Designing a minibinder against a bacterial B12-binding domain-containing protein

The site on this bacterial B12-binding domain-containing protein posed a problem of mixed chemistry. Its loops presented tryptophan, tyrosine and aliphatic side chains among histidines and other polar groups, with acidic residues on the neighbouring helices. A binder had to cover the nonpolar surfaces without stranding polar groups away from water.

Target sequence: MRVPKIIIGLFGIDQHEVGALAVSSLLRDAGMEIVYAGRYNTPESLLRIAVEEDADIIGISCHSWEYLDYAPELIGLVRSHGLDVAVVLGGSVITATDARLMEAAGAAAIFGPGDPPGAISDSMRRITQARRQSMRGSFQGLD

Starting design, a helical minibinder of 72 residues: DEDDAEFREFERSRYAEYEDLIEKLRDEFDETEDEERRREIEEKAKAAHKEFKAFRKGDREAFEAFRAEVNR

Modelled complex:
Amino acid sequence: MRVPKIIIGLFGIDQHEVGALAVSSLLRDAGMEIVYAGRYNTPESLLRIAVEEDADIIGISCHSWEYLDYAPELIGLVRSHGLDVAVVLGGSVITATDARLMEAAGAAAIFGPGDPPGAISDSMRRITQARRQSMRGSFQGLD
Amino acid sequence: DEDDAEFREFERSRYAEYEDLIEKLRDEFDETEDEERRREIEEKAKAAHKEFKAFRKGDREAFEAFRAEVNR
Repeated sequence: MRVPKIIIGLFGIDQHEVGALAVSSLLRDAGMEIVYAGRYNTPESLLRIAVEEDADIIGISCHSWEYLDYAPELIGLVRSHGLDVAVVLGGSVITATDARLMEAAGAAAIFGPGDPPGAISDSMRRITQARRQSMRGSFQGLD
Repeated sequence: DEDDAEFREFERSRYAEYEDLIEKLRDEFDETEDEERRREIEEKAKAAHKEFKAFRKGDREAFEAFRAEVNR
């Protein structure tokens, strides 16, 4: 069974890659496969990469507020294309209120500066497992 | 084409202006724990993003081209 495959990227003009690279390194060290998408992504560019890579998770490093628009848009694109890749967010500017808004929009998890590295990697494994179980349910084609 | 190069340089300067504003807002955000002040900062950032998007008219092709150039 392959390890979780995770896209890590930043939306728009968010240039603060330090956090994104740190999380990428953390998840690689935990045995996960990381595709680093870099800066200046759009919802469509991240979706395209996720499809090409057959990724389990699209992870967004949020250090500017563009994710407030782009993350719900990405989640909508995932749904409209009939895909089930999970969208997770992390970053230094995400407030508790906005985290709840992103969860309501369909984000699978949201991480802030206080979350321990082990919690992040454990969440990525759980999200991947849940996604793959959901795919099996859809395959059964009941009715 | 010199007009195309000049236009691309104009676009980069507009990106830099937006980036500078966002950088200042992040500094302010980091300097406070007050929820009301943080909400005010977020509203400014959202307004700036909306203005920036209107400038580009949500041109995803231009964003993708710029992304490809930067991430090479």

All structures and binding effects here were computed, and would need experiments to confirm them. A script chose the mutations, and each candidate was built on and compared with the best design so far, the incumbent. Target residues are labelled as such; all others belong to the binder.

The first candidate carried E19→L, E23→T and E64→R. On helix 2, E19 had touched target I13 and hydrogen-bonded to target Q15, and E23 had bonded to target H16; E64 had no lasting contact. The candidate was predicted to underperform the starting design. It could not be placed reliably on the target, so the loss of hydrogen bonds was only a possible cause.

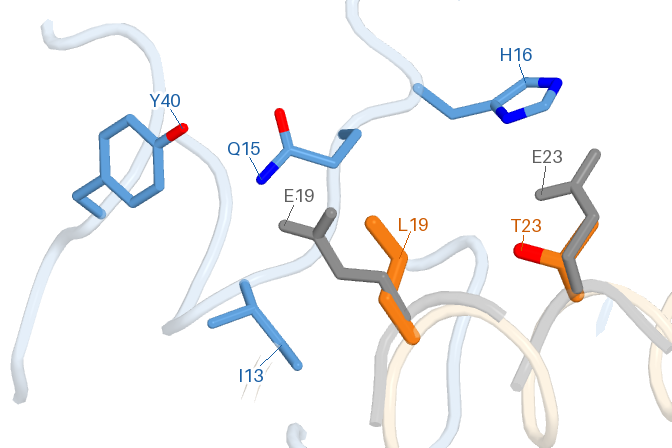
E19→L and E23→T near target I13, Q15 and H16, with old side chains gray, new ones orange and target residues blue. Each close-up shows one of several predicted models, with close polar atoms joined by dashes; some don't hold up in repeat predictions, and the text doesn't count them.

The second combined E19→S, R26→S, K53→V and R67→Q. Besides the contacts of E19, these involved R26, which had bonded to target H16 and H63 and touched target W65, and K53, which had paired with target D69. The variant was dropped, with worse predicted binding. No dependable pose emerged, though the shorter side chains probably could not reach those partners.

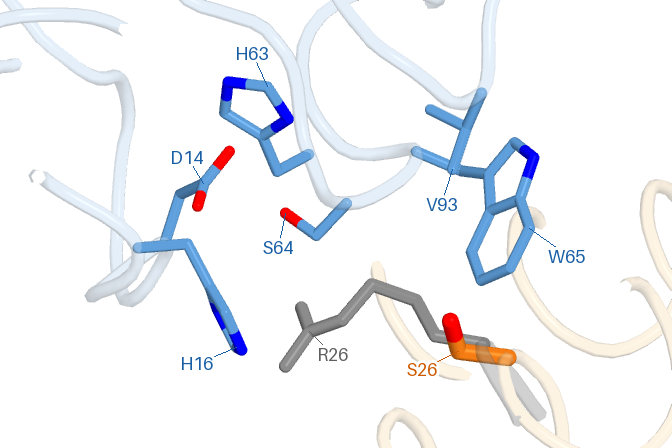
R26→S, overlaid on the earlier design's pose, near target H16, H63 and W65.

Next came E19→G and N71→G, removing the side chain that met target I13 and Q15 and another with no steady partner. The resulting binder was predicted to be about as tight as the incumbent, which stayed. G19 only grazed target I13, suggesting that the hydrogen bond to target Q15 was dispensable.

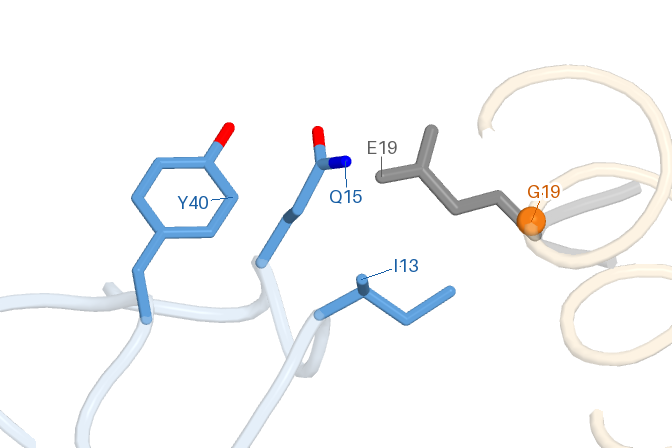
E19→G beside target I13, Q15 and Y40.

Y18→W, L25→G and F52→W followed. Y18 had rested against target I13 and E66, and L25 against target W65, while F52 had no regular contact. Predicted affinity turned out lower. The binding geometry was uncertain, but glycine may have cost both packing and helix stability.

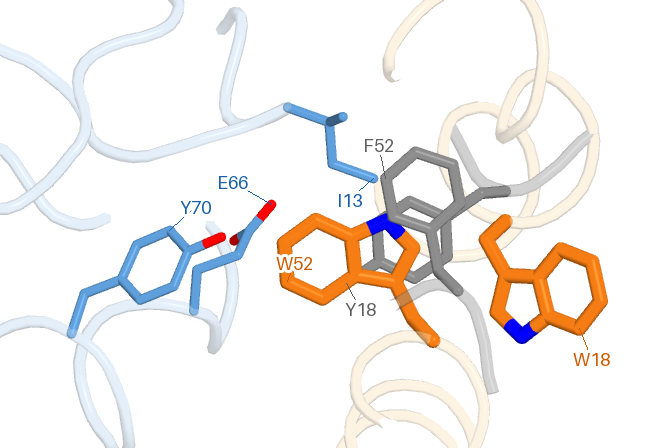
F52→W and Y18→W near target I13, E66 and Y70.

F29→V and A45→Y changed two residues lying against target W65; F29 had also reached target V93 and T95. Under these mutations, modelled binding was worse. There was no trustworthy pose to inspect, though valine may have covered too little of the patch, or tyrosine may have crowded it.

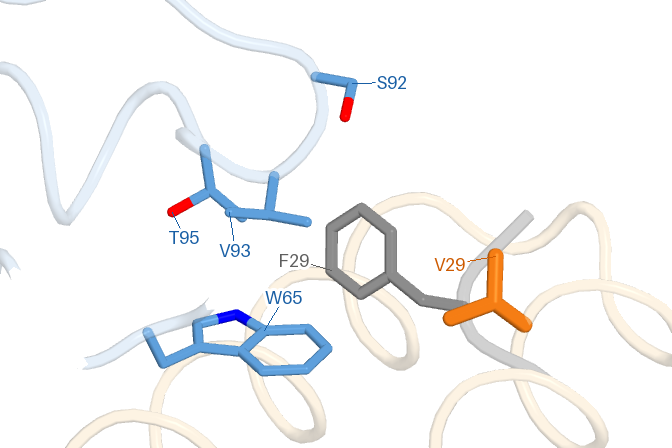
F29→V, overlaid on the earlier design's pose, near target W65, V93 and T95.

Another candidate joined Y18→W, E23→R and F66→Y. Y18 had contacted target I13 and E66, E23 had bonded to target H16, and F66 had no settled partner. With the incumbent as baseline, the set lowered predicted affinity. The complex was poorly defined, leaving the charge reversal beside the histidine as just one suspect.

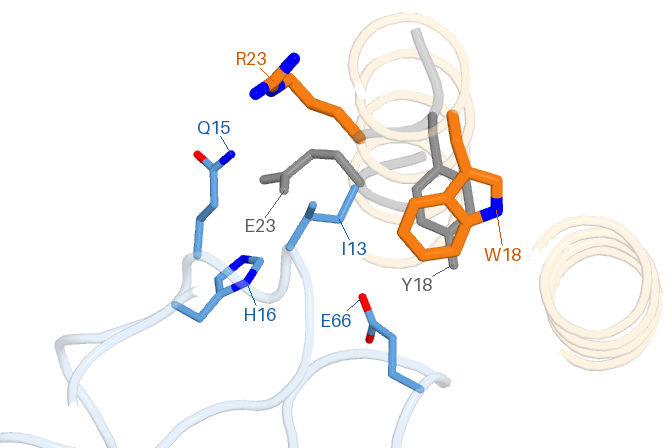
Y18→W and E23→R near target I13, Q15, H16 and E66.

R26→M, R60→Q and F63→R were then tried together. R26 had engaged target H16, H63 and W65, R60 had brushed target E44, and F63 had no lasting contact. This candidate was computed to underperform the incumbent, still the starting design. No clear pose was found, but methionine lacks arginine's hydrogen-bonding group, which may have mattered.

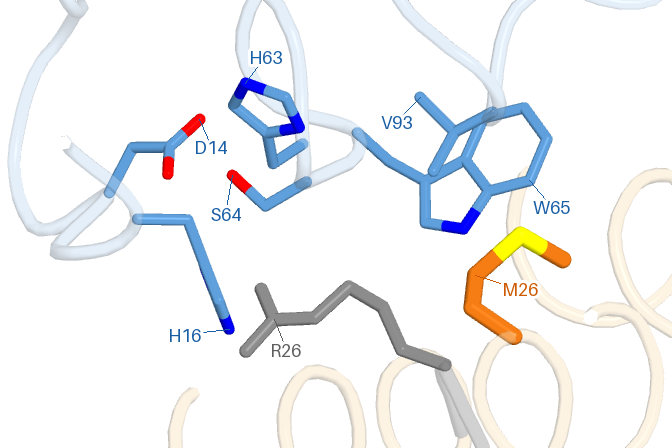
R26→M among target H16, H63, S64 and W65.

A16→I and D30→F altered two helix 2 positions that had made no consistent contact with the target. The variant was predicted to bind better and was kept as the new incumbent. I16 still had no partner, but F30 lay against target S92 and V93. Replacing a carboxylate with a ring plausibly extended the nonpolar interface, although neither mutation was tested alone.

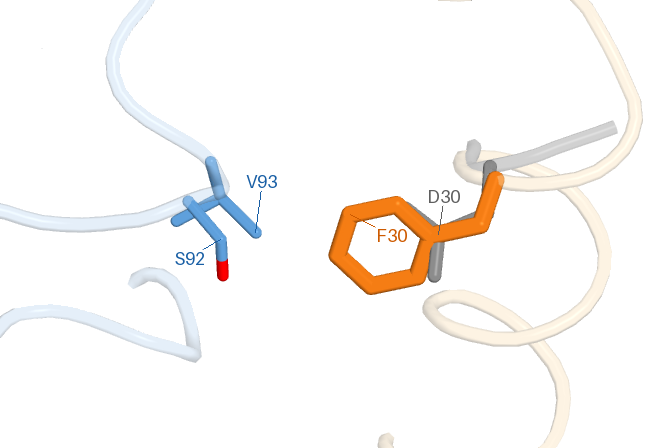
D30→F beside target S92 and V93.

The next set was Y15→F, F52→I and E64→W. In the incumbent, Y15 and F52 both touched target I13, while E64 was unengaged. The result was expected to bind about as tightly as the incumbent and was not adopted. F15 kept its contact and W64 reached target T42, but I52 lost touch and the bond from E23 to target H16 disappeared. Gains and losses may have cancelled.

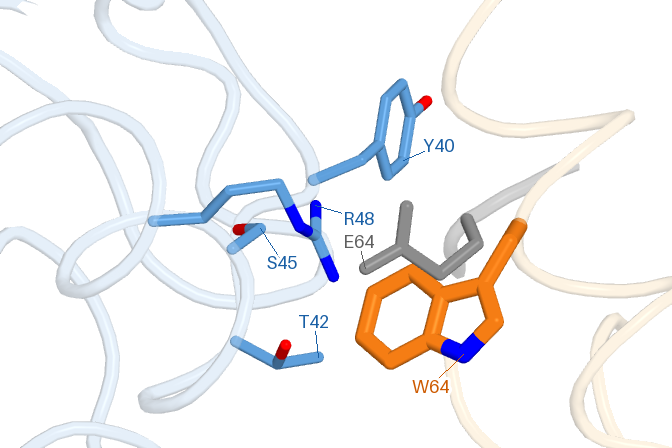
E64→W near target Y40, T42, S45 and R48.

E19→G, E42→K and A45→G came next. E19 had touched target Q15. On helix 3, E42 and A45 had lain against target W65, with E42 close to the like charge of target D98. Predicted affinity turned out far higher, and this candidate became the incumbent.

K42 stayed against target W65 and formed a salt bridge with target D98, while both glycines made only glancing contacts. I22 gained target I13 and S64, and Y15 exchanged its contact with target I13 for a backbone hydrogen bond to target Y40. Turning repulsion into attraction was a likely contributor, but the glycines may also have let the helices settle differently.

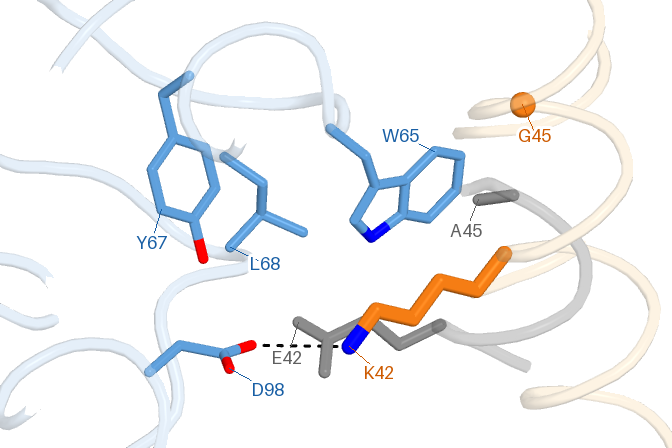
E42→K and A45→G near target W65, L68 and D98.

K46→R and K50→R exchanged two lysines, of which only K46 had even grazed the target, at its W65. Under this pair, predicted binding was far worse. R46 nevertheless touched target L68 and paired with target D69. Elsewhere, Y15 lost its bond to target Y40, and I22 left target S64 and W65, so a local gain may have come at the expense of the wider fit.

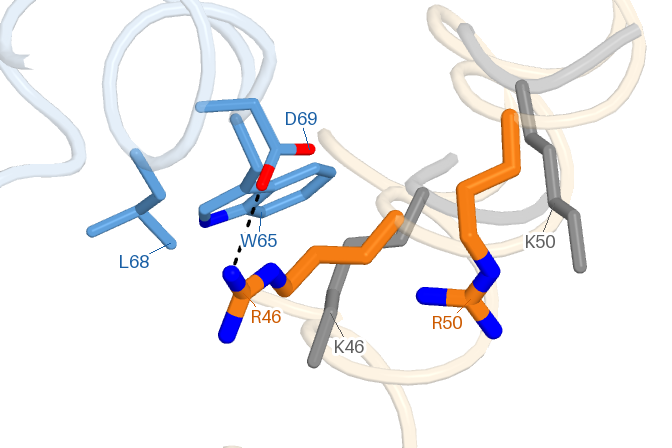
K46→R and K50→R near target W65, L68 and D69.

The following candidate carried R26→L, E61→A, V70→T and N71→G. R26 had engaged target H16 and H63. On helix 4, V70 had touched target Y40 and N71 had bonded to the backbone of target R39, while E61 was free. Relative to the incumbent, the set sharply lowered predicted affinity. L26 met target H63, S64 and W65 but offered no bond to target H16, and positions 70 and 71 disengaged. Either loss could have been responsible.

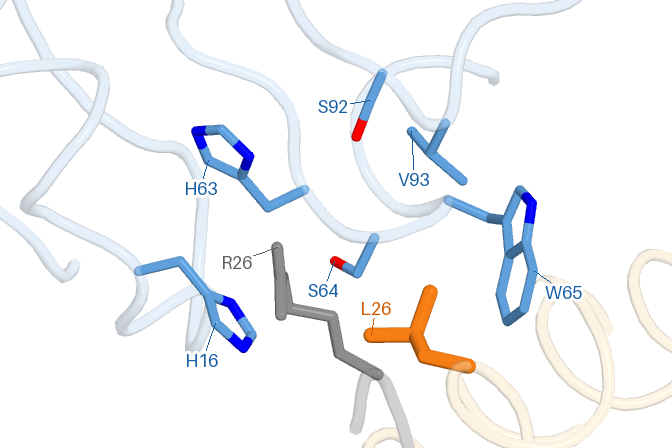
R26→L among target H16, H63, S64 and W65.

R26→Y, E64→V and F66→I changed the arginine at the target histidines, a glutamate now paired with target R48, and a ring against target Y40. The candidate was predicted to underperform the incumbent by a wide margin. Y26 touched both histidines without the hydrogen bond, V64 lost the salt bridge, and I66 kept its contact. Packing apparently did not make up for the missing polar interactions.

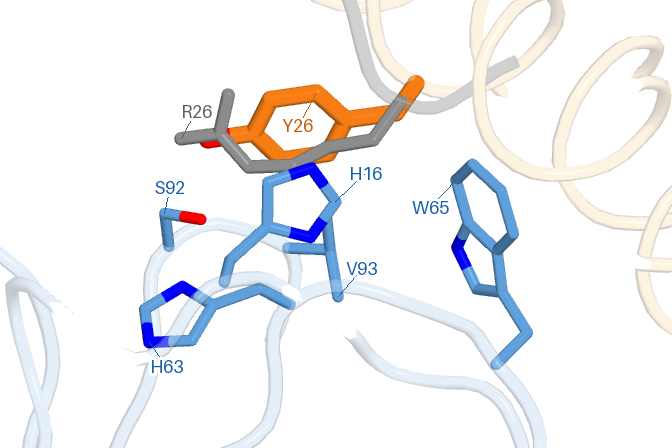
R26→Y near target H16, H63 and V93.

R14→P, Y18→W, F29→W and K46→R were made together. R14 had no steady partner, Y18 had touched target I13, and F29 had lain against target W65, which K46 only skimmed. The variant was predicted to bind better and took over as incumbent.

W29 spanned target W65, V93 and T95, W18 stayed on target I13, and R46 met target L68 and D69, this time with the bond from Y15 to target Y40 intact. P14 remained out of contact. The broader ring at 29 offered a plausible but unisolated explanation. Both Y18→W and K46→R had appeared in losing candidates, a reminder that a set's outcome does not grade each member.

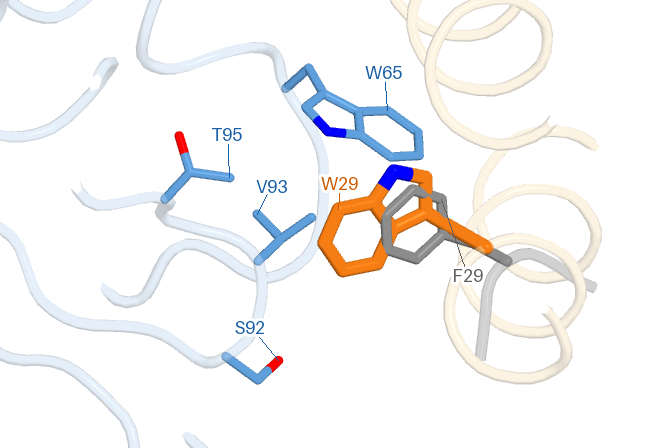
F29→W near target W65, V93 and T95.

Then came E23→Q, L25→M and F63→Q. E23 had touched target Q15 and bonded to the backbone of target H16, L25 had brushed target W65, and F63 had covered target Y40 and T42. The resulting binder was modelled as far looser than the incumbent. Q23 disengaged, Q63 merely grazed target T42, and M25 remained marginal. The losses at 23 and 63 seemed the likelier causes, despite new hydrogen bonds from R26.

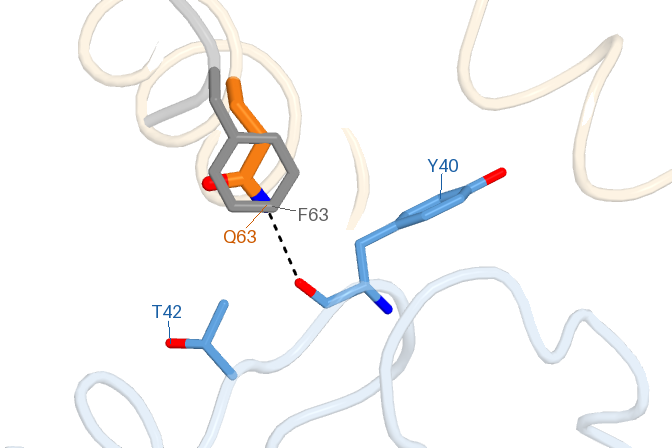
F63→Q beside target Y40 and T42.

F30→Y, K42→R and N71→D affected three separate patches. F30 had met target S92 and V93, K42 target W65 and D98, and N71 target G38 and R39. Computed affinity turned out far lower. R42 preserved the salt bridge, Y30 bonded to target S92 but left target V93, and D71 lost its contacts. Y15 also parted from target Y40, so a weaker hold on that loop may have contributed.

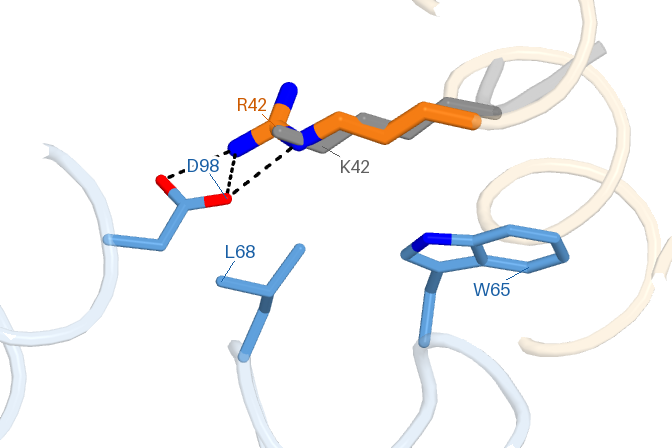
K42→R near target W65, L68 and D98.

W29→F and V70→T changed the ring over target W65, V93 and T95 and the valine against target Y40. Under these mutations, predicted binding was far worse. F29 no longer reached target T95, while T70 kept its contact with a more polar side chain. Both could have weakened nonpolar packing, though such modest changes did not fully explain so large a drop.

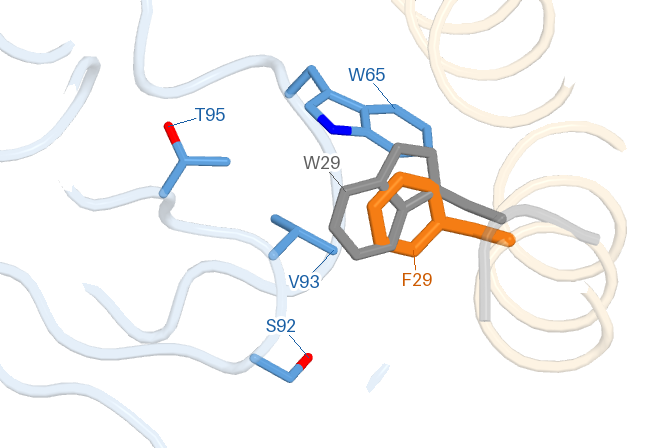
W29→F beside target W65, V93 and T95.

Another set comprised I16→V, E23→I and F63→L. I16 had skimmed target Y40, E23 had engaged target Q15 and H16, and F63 had rested on target Y40 and T42. Against the incumbent, it greatly lowered expected affinity. No reliable arrangement was obtained, so the loss of a hydrogen-bond acceptor or of an aromatic ring remained a conjectural cause.

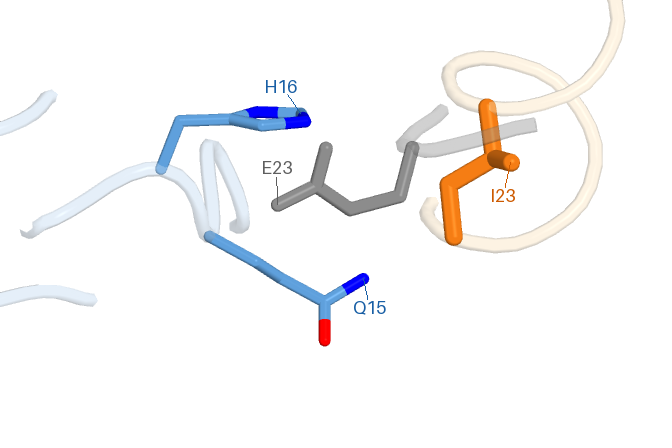
E23→I near target Q15 and H16.

G19→R and W29→F replaced a glycine lying lightly against target I13, Q15 and Y40 and the tryptophan over target W65, V93 and T95. The candidate was predicted to fall far short of the incumbent. R19 touched target Q15, but E23 lost that contact, Y15 lost its bond to target Y40, and F29 again missed target T95. Bulk at 19 may have shifted helix 2, adding to any cost of the smaller ring.

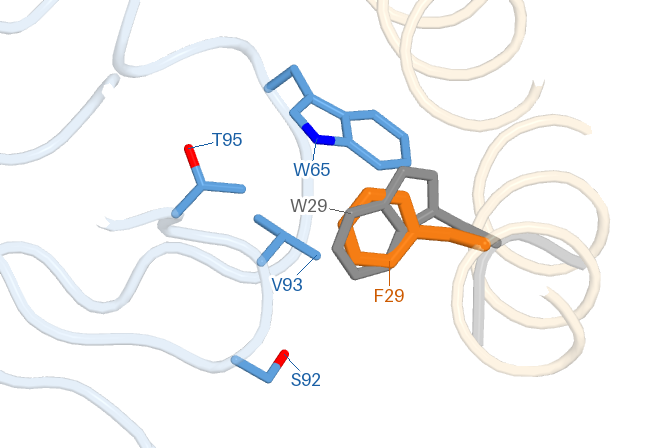
W29→F with target W65, S92, V93 and T95.

The best design overall therefore carried R14→P, A16→I, Y18→W, E19→G, F29→W, D30→F, E42→K, A45→G and K46→R. It was predicted to bind far better than the starting design, and its interface was modelled with confidence.

Final sequence: DEDDAEFREFERSPYIEWGDLIEKLRDEWFETEDEERRREIKEKGRAAHKEFKAFRKGDREAFEAFRAEVNR

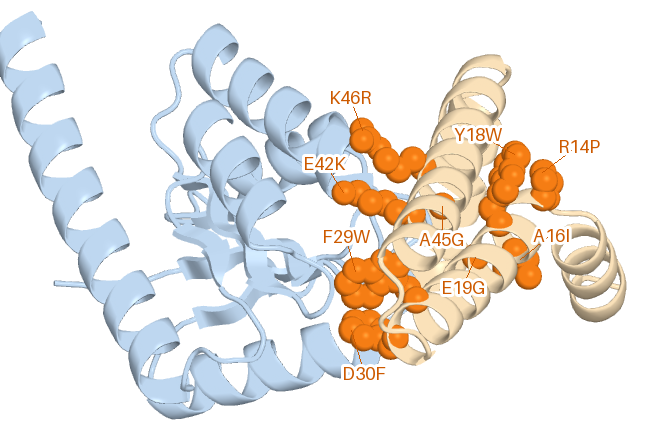
The whole final complex, with the target pale blue, the binder pale orange and side chains that differ from the start as orange spheres.

What this target wanted had to be inferred from groups of mutations. On helix 2, the predictions favored broad nonpolar side chains: tryptophan at 29 over target W65, V93 and T95, phenylalanine at 30 against target S92 and V93, and I22 and an aromatic residue at 18 on target I13. Between these sat the polar pair E23 and R26, both bonded to target H16. Every candidate that replaced either had worse predicted binding. Glycine suited position 19, although its first appearance brought no gain.

On helix 3, the predictions favored positive charge facing the target's acids, with K42 at target D98 and, depending on the accompanying mutations, R46 at target D69, along with a small residue at 45. Around target Y40 they favored keeping the aromatic and aliphatic cover of Y15, F63, F66 and V70, with N71 bonded to the adjacent target backbone.

The predictions disfavored sets that shrank the ring at 29, put bulk at 19 or 45, or made 63 or 70 polar. They also warned against trusting a new salt bridge or hydrogen bond when it came with the loss of the contacts made by Y15 and I22.